The target is a bacterial protein containing a ParE-like toxin domain, and the sequence used here may cover only that domain. The binder is a nanobody, modelled against a site made up of helices, strands and loops.

Target sequence: MKSHLTDDFFECFAKLPERIKKLARENYKLWAENPYHPSLSFKRGGKKYPAYSARVGLGWRVLGFRDEDTIVWFWIGSHSEYERMIKGL

Starting nanobody sequence: EVQLVESGGGLVQPGGSLRLSCAASGRTFGIQEMGWFRQAPGKGRELVASIFRSSGDTYYPDSVEGRFTISRDNAKRMVYLQMNSLRAEDTAVYYCAARARDPRGYSVDYWGQGTQVTVSS

Computed backbone of the complex, before any changes:
């Protein structure tokens, strides 16, 4: 599966605690090897749009829009922010 | 499997303190991270503290930084949340959570049943 990271994603990433940045990089490697690795919980979260999420540690999530075999990661943040965002997707 | 049981919730006045406890049982040697979440009525769950097993690194959001402290007692398989200088907006159900390896080695989240904390005059 191909992937792309937006400028908005990098803005969100820069605000993360350093330990979470490290875990996000590790999870990206894992996703690149196997997007369906169970530890990632990579799945569609959006009803309207093809928004997919994956977990980053206990309280963090990443979001991307999927088109066929490509995903565009546009956001990473707290679980509480994720829950608010996913309602509109 | 990991089982988590919270205790220590209750009614407290503003400015008061409470200490929540979380007892872990089952495959606790597989735990990678533990934390406390809270959920106020009509809101989603919010992470309020976490601790990484290997590094001991902790995290707190700005809303509780300096007032809440997460700690561990590995011998007793316990995690604690010390909550000081409590405010009305801290009123919520507090959940203990753990990220741990399942029998296949995959990381999975486990949750306790929750304990009510009410901060009221």
């Amino acid at each position: 599966m191909k992937s792309h990271l937006t400028d908005d994603f990098f803005e969100c990433f820069a605000k993360l605690p350093e330990r979470i940045k490290k875990l996000a990089r590790e999870n990206y490697k894992l996703w690149a090897e196997n997007p369906y690795h169970p530890s990632l919980s990579f799945k569609r979260g959006g009803k309207k749009y093809p928004a997919y999420s994956a977990r980053v540690g206990l309280g963090w999530r990443v979001l991307g829009f999927r088109d066929e075999d490509t995903i565009v990661w546009f956001w990473i943040g707290s679980h509480s922010e994720y829950e608010r965002m996913i309602k509109g997707l | 499997e990991v089982q988590l049981v919270e205790s220590g919730g209750g009614l407290v006045q503003p400015g008061g303190s409470l200490r929540l406890s979380c007892a872990a049982s089952g495959r606790t040697f597989g735990i990678q991270e533990m934390g406390w979440f809270r959920q106020a009525p009509g809101k989603g769950r919010e992470l309020v503290a976490s601790i990484f097993r290997s590094s001991g690194d902790t995290y707190y959001p700005d809303s509780v930084e300096g007032r809440f402290t997460i700690s561990r007692d590995n011998a007793k398989r316990m995690v604690y949340l010390q909550m000081n200088s409590l405010r009305a907006e801290d009123t919520a159900v507090y959940y203990c959570a753990a990220r741990a390896r399942d029998p296949r080695g995959y990381s999975v989240d486990y949750w306790g049943q929750g304990t009510q904390v009410t901060v009221s005059s």

All structures and binding effects described here are computed, and none is measured. Residues are numbered sequentially along each chain, not by an antibody scheme.

The site includes the target loop G57, L58 and G59, with R55 and W60 on the flanking strands. Around it lie a patch formed by P17, R19, I20 and L23, a loop carrying H37, P38 and S39, and a helix bearing H79, S80 and E83. Each trial alters the best design so far, called the parent, and is compared with it.

Trial 1 substitutes E to Y at position 33 in CDR1, where the glutamate rests against target L58 and hydrogen bonds to its backbone. The model predicts greatly impaired binding, and the parent is kept. The variant has no reliable placement on the target, so its contacts are unknown. A bulky ring may be unable to reproduce the glutamate's hydrogen bond in the space available.

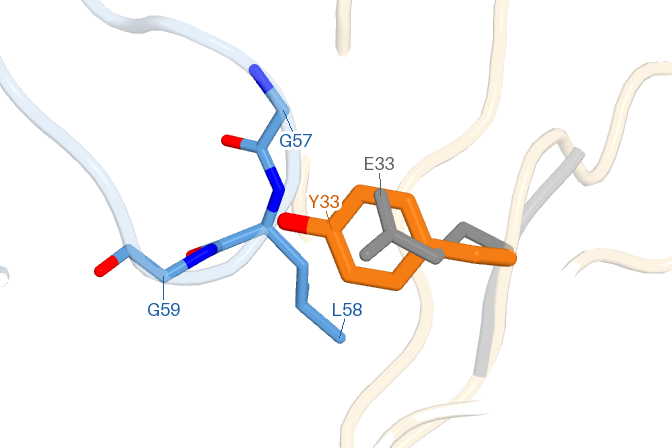
E to Y at position 33 is overlaid on the parent's pose, with the old side chain in gray, the new one in orange and target G57, L58 and G59 in blue. Each close-up shows one of several predicted models, with close polar atoms joined by dashes; some don't hold up in repeat predictions, and the text doesn't count them.

Trial 2 combines A to F at position 97 with D to L at position 109, both in CDR3. The alanine touches target L58, and the aspartate forms a salt bridge with target R55. Binding is expected to decrease sharply relative to the parent, so neither substitution is retained. The model cannot settle on a bound arrangement. Crowding of target L58 and loss of polarity beside R55 are both plausible causes, but their effects cannot be separated.

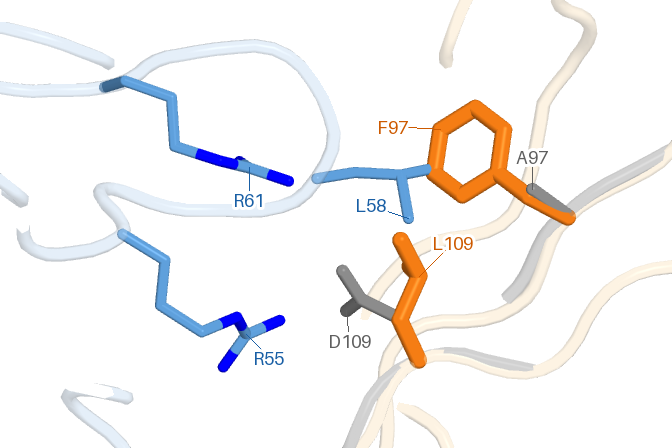
A to F at position 97 and D to L at position 109 are overlaid on the parent's pose near target R55, L58 and R61.

Trial 3 changes Y to H at position 59, a CDR2 residue lying against target P17 and W60. Per the model, this probably impairs recognition of the target, and the tyrosine stays. Histidine still meets W60 but no longer reaches P17, which suggests that the larger ring is needed to span this nonpolar surface.

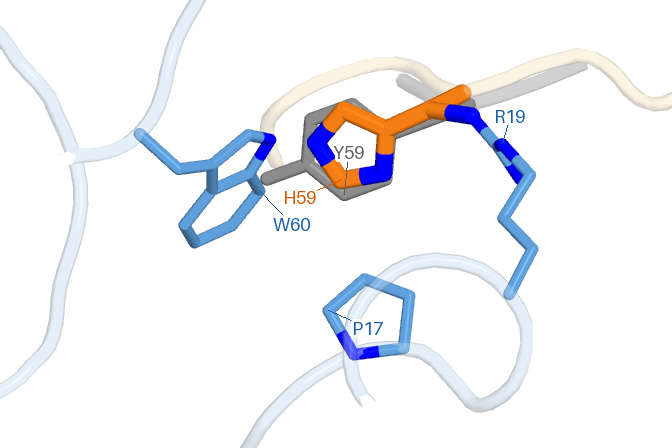
Y to H at position 59 is shown with target P17, R19 and W60.

Trial 4 substitutes D to Y at position 109, replacing the salt-bridge partner of target R55. There is reason to expect weaker binding, and the parent stands. The tyrosine lies against target R55, G57 and L58 and hydrogen bonds to the G57 backbone. Binder R99 gains contact with target L23, binder R101 pairs with target E26, and binder Y106 trades target P38 for L30, while binder Y59 leaves target P17. Such widespread changes suggest that the large ring shifts the nanobody into a poorer overall fit.

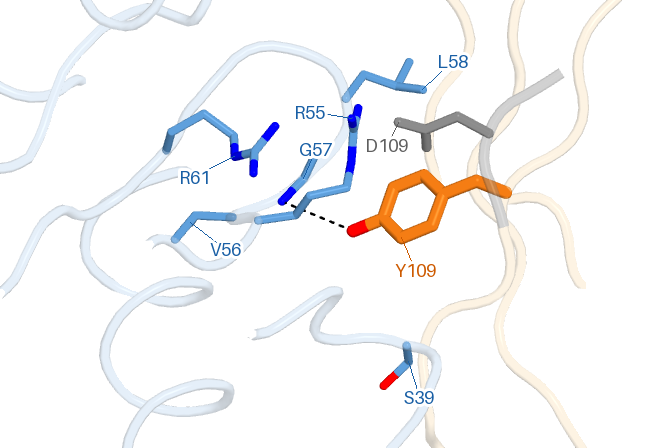
D to Y at position 109 is shown with target S39, R55, V56, G57, L58 and R61.

Trial 5 makes the substitution E to K at position 33, reversing the charge of the residue bonded to the backbone of target L58. The predicted hold on the target loosens greatly, and the substitution is dropped. No dependable complex emerges. The lysine side chain cannot accept a hydrogen bond as a carboxylate does, and its charge may be unwelcome at a site that carries arginines.

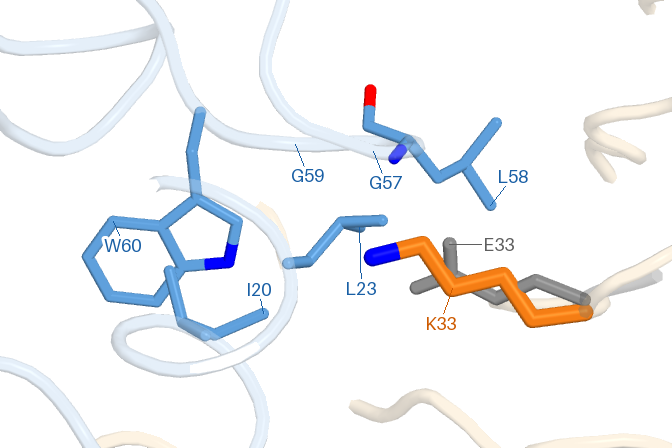
E to K at position 33 is overlaid on the parent's pose near target I20, L23, G57, L58, G59 and W60.

Trial 6 changes G to M at position 35 in CDR1, where the glycine only grazes target L58. The model indicates severely impaired binding, so the glycine remains. The variant cannot be positioned with confidence. A likely explanation is that the absence of a side chain leaves room for the target's L58 loop, and methionine fills that room.

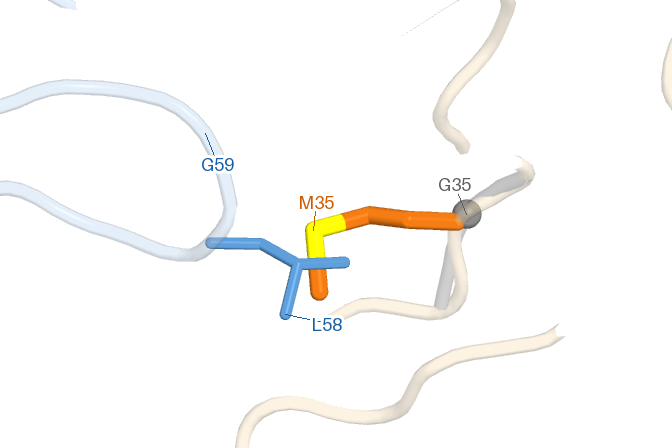
G to M at position 35 is overlaid on the parent's pose beside target L58 and G59.

Trial 7 substitutes R to Y at position 99 in CDR3. This arginine touches target R55 and G57, placing like charges close together. Binding is expected to decrease relative to the parent, which is kept. The tyrosine contacts target R55 and L58, but binder R45 loses its backbone hydrogen bond to target E83, binder F52 leaves target I20, and binder Y106 leaves target H37. Any relief of repulsion appears to be outweighed by poorer seating elsewhere.

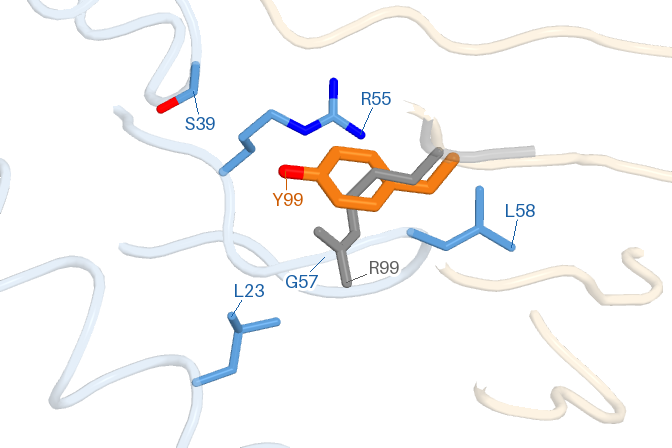
R to Y at position 99 is shown with target L23, S39, R55, G57 and L58.

Trial 8 changes Y to L at position 106, where the CDR3 ring covers target H37 and P38. According to the model, recognition probably suffers, and the tyrosine is retained. Leucine reaches only P38. Binder S107 now touches target S39 without its backbone hydrogen bond, and the bond from binder R45 to target E83 is also lost. The broad ring may help keep the adjoining backbone aligned with this target loop.

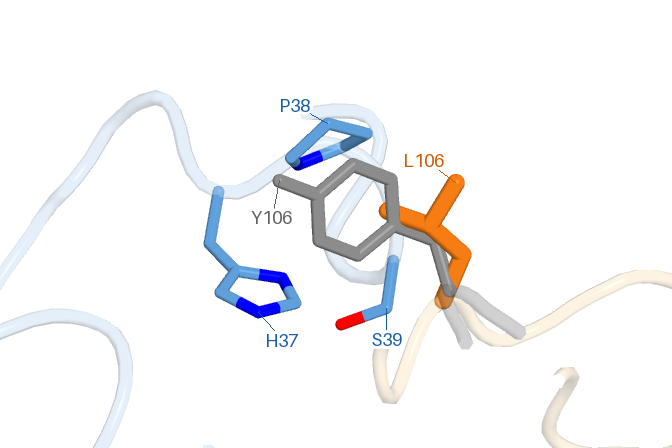
Y to L at position 106 is shown with target H37, P38 and S39.

Trial 9 substitutes S to D at position 55 in CDR2, where the serine makes only marginal contact with target R19. There is reason to expect stronger binding, and the variant becomes the parent. The aspartate forms a salt bridge with R19. The gain probably comes from giving this arginine a charged partner without disturbing the other contacts.

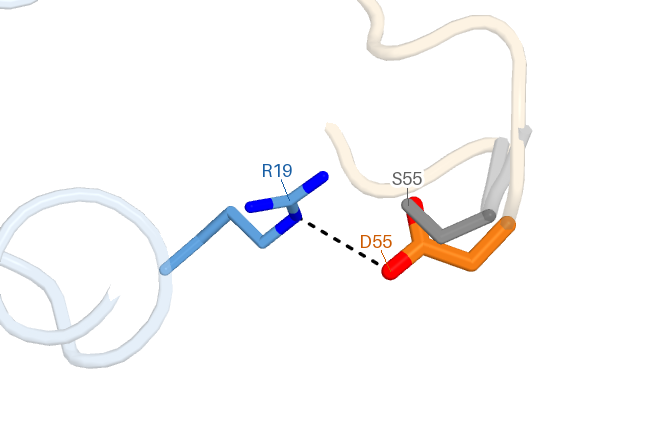
S to D at position 55 is shown with target R19.

Trial 10 changes S to Y at position 107, a CDR3 residue with a backbone hydrogen bond to target S39. The modelled hold on the target loosens, and the parent is unchanged. The tyrosine preserves the bond and adds packing against S39, while binder F52 loses target I20. In this parent, accommodating the ring may cost some fit in another part of the interface.

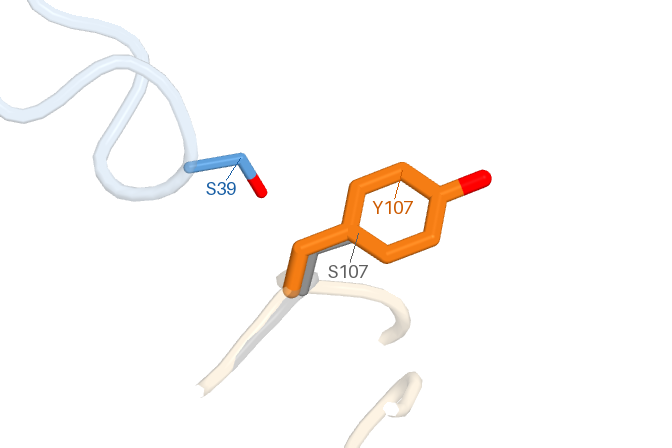
S to Y at position 107 is shown with target S39.

Trial 11 substitutes F to L at position 52 in CDR2, where the phenylalanine sits on target R19, I20 and L23. The computed result is impaired binding, so the phenylalanine stays. Leucine touches only R19. That target arginine gives up binder D55 for salt bridges with binder E33 and D57 and a hydrogen bond with binder S50. Meanwhile, target L58 loses its backbone bond to binder E33 and its contact with binder R99. The aromatic ring seems both to cover the helix and to keep the arginine from drawing E33 away.

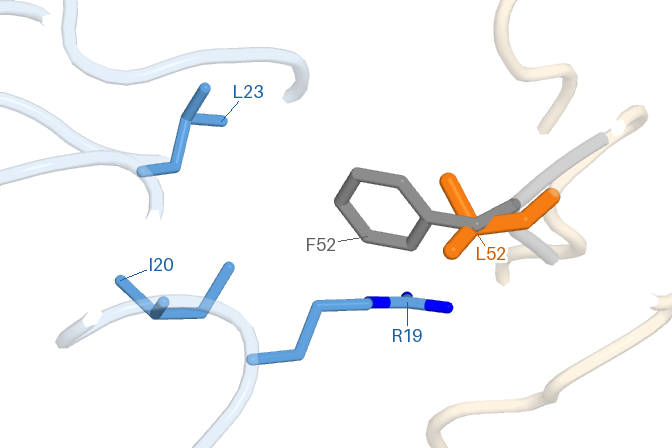
F to L at position 52 is shown with target R19, I20 and L23.

Trial 12 changes D to N at position 109, where the aspartate in the current parent pairs with target R55 and touches L58. Binding is expected to increase, and the substitution is carried forward. Asparagine keeps the L58 contact without the salt bridge, and binder R99 no longer touches that leucine. These contacts do not explain the gain. They do suggest that the charge is dispensable and that a compact polar side chain suits the position.

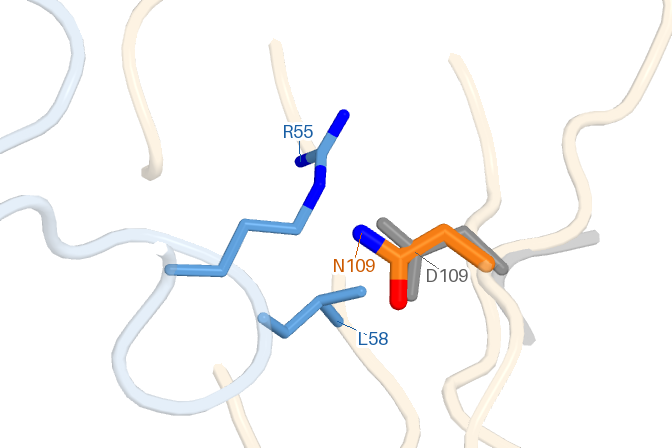
D to N at position 109 is shown with target R55 and L58.

Trial 13 applies S to Y at position 107 to the parent carrying N109, in which the serine still makes its backbone hydrogen bond to target S39. Per the model, this probably enhances recognition, and the variant becomes the parent. The bond persists, and binder R99 now hydrogen bonds to the backbone of target S39 and regains target L58, although it also lies near the like charge of target R55. The parents in trials 10 and 13 differ only at position 109, so the value of this tyrosine appears to depend on that residue, perhaps through the placement of binder R99.

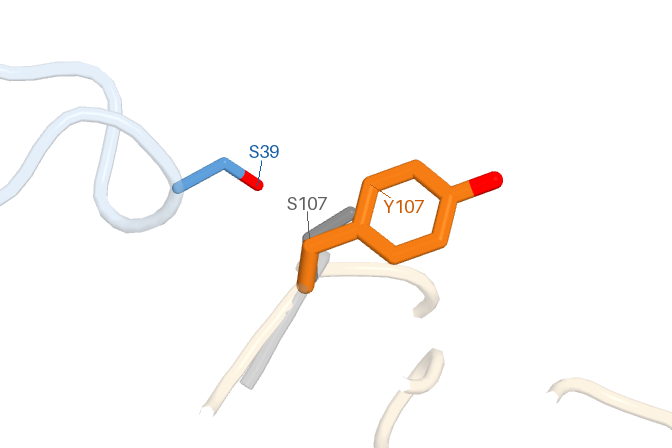
S to Y at position 107 is shown beside target S39.

Trial 14 substitutes R to D at position 99. The arginine bonds to the backbone of target S39, touches G57 and L58, and lies close to the positive charge of R55. There is reason to expect much weaker binding, and the arginine is retained. The aspartate forms a salt bridge with target R55 and still touches L58, but the S39 bond and G57 contact disappear, as does a hydrogen bond that binder N109 makes to the target L58 backbone in the parent. Arginine's reach and hydrogen bonding probably matter more here than matching charges.

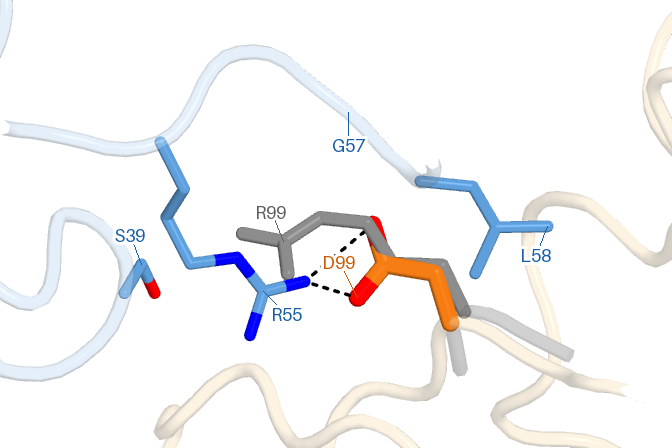
R to D at position 99 is shown with target S39, R55, G57 and L58.

Trial 15 changes E to D at position 33, keeping the charge but shortening the side chain that touches target L58 and bonds to its backbone. The predicted hold loosens greatly, and the glutamate stays. Aspartate scarcely reaches L58. Binder Y107 gains packing on target S39, but binder R99 loses its bond to S39 and moves away from target R55, and binder N109 loses its bond to target L58. Negative charge alone seems insufficient without glutamate's length.

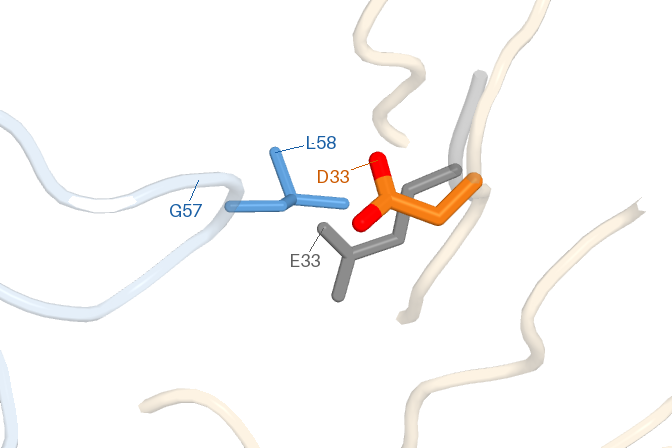
E to D at position 33 is shown with target G57 and L58.

Trial 16 combines S to D at position 54 in CDR2 with P to S at position 103 in CDR3. The original serine only brushes target R19, and the proline has no persistent target contact. The model predicts improved binding, and both substitutions are kept. Binder D54 forms a salt bridge with target R19, binder D57 settles against the same arginine, and binder S103 makes no lasting contact. The added charge pairing is a plausible cause, but neither substitution is tested alone, and an effect on the shape of CDR3 remains possible.

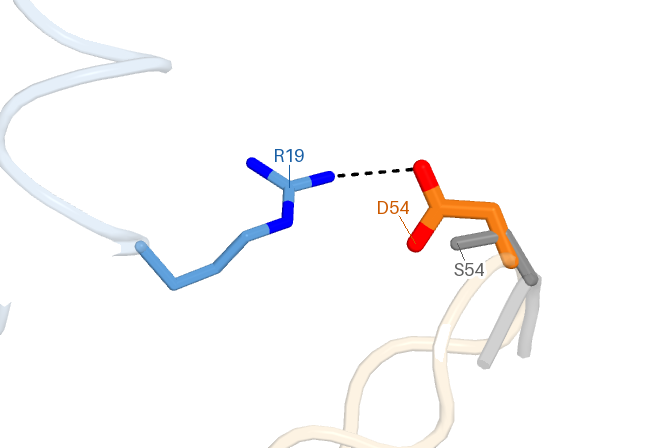
S to D at position 54 is shown with target R19.

The best design is the product of trial 16. It carries S to D at positions 54 and 55, P to S at position 103, S to Y at position 107 and D to N at position 109. It is predicted to bind far better than the starting nanobody, and its interface is modelled with confidence.

Final nanobody sequence: EVQLVESGGGLVQPGGSLRLSCAASGRTFGIQEMGWFRQAPGKGRELVASIFRDDGDTYYPDSVEGRFTISRDNAKRMVYLQMNSLRAEDTAVYYCAARARDSRGYYVNYWGQGTQVTVSS

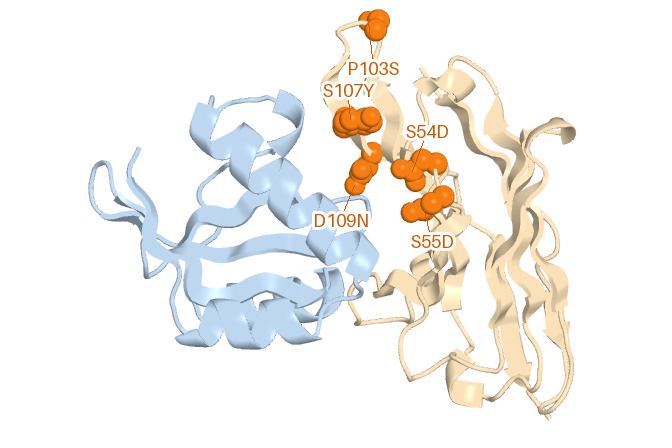
The final complex is shown with the target in pale blue, the binder in pale orange and the side chains that differ from the start as orange spheres.

The predictions favor a binder that fits closely around target L58, with E33 long enough to bond to its backbone, G35 leaving it room, and F37 and A97 lying against it. They also favor the aromatic binder residues F52 on target R19, I20 and L23, Y59 on target P17 and W60, and Y106 on target H37 and P38. Acidic side chains suit the CDR2 edge facing target R19, at position 55 and possibly 54. In CDR3, the preferred combination is a long arginine at 99, a compact neutral amide at 109 and, only alongside that amide, tyrosine at 107. The predictions argue against replacing E33, adding bulk at 35, 109 or possibly 97, shrinking the aromatic residues, and removing binder R99 merely because it lies near another positive charge.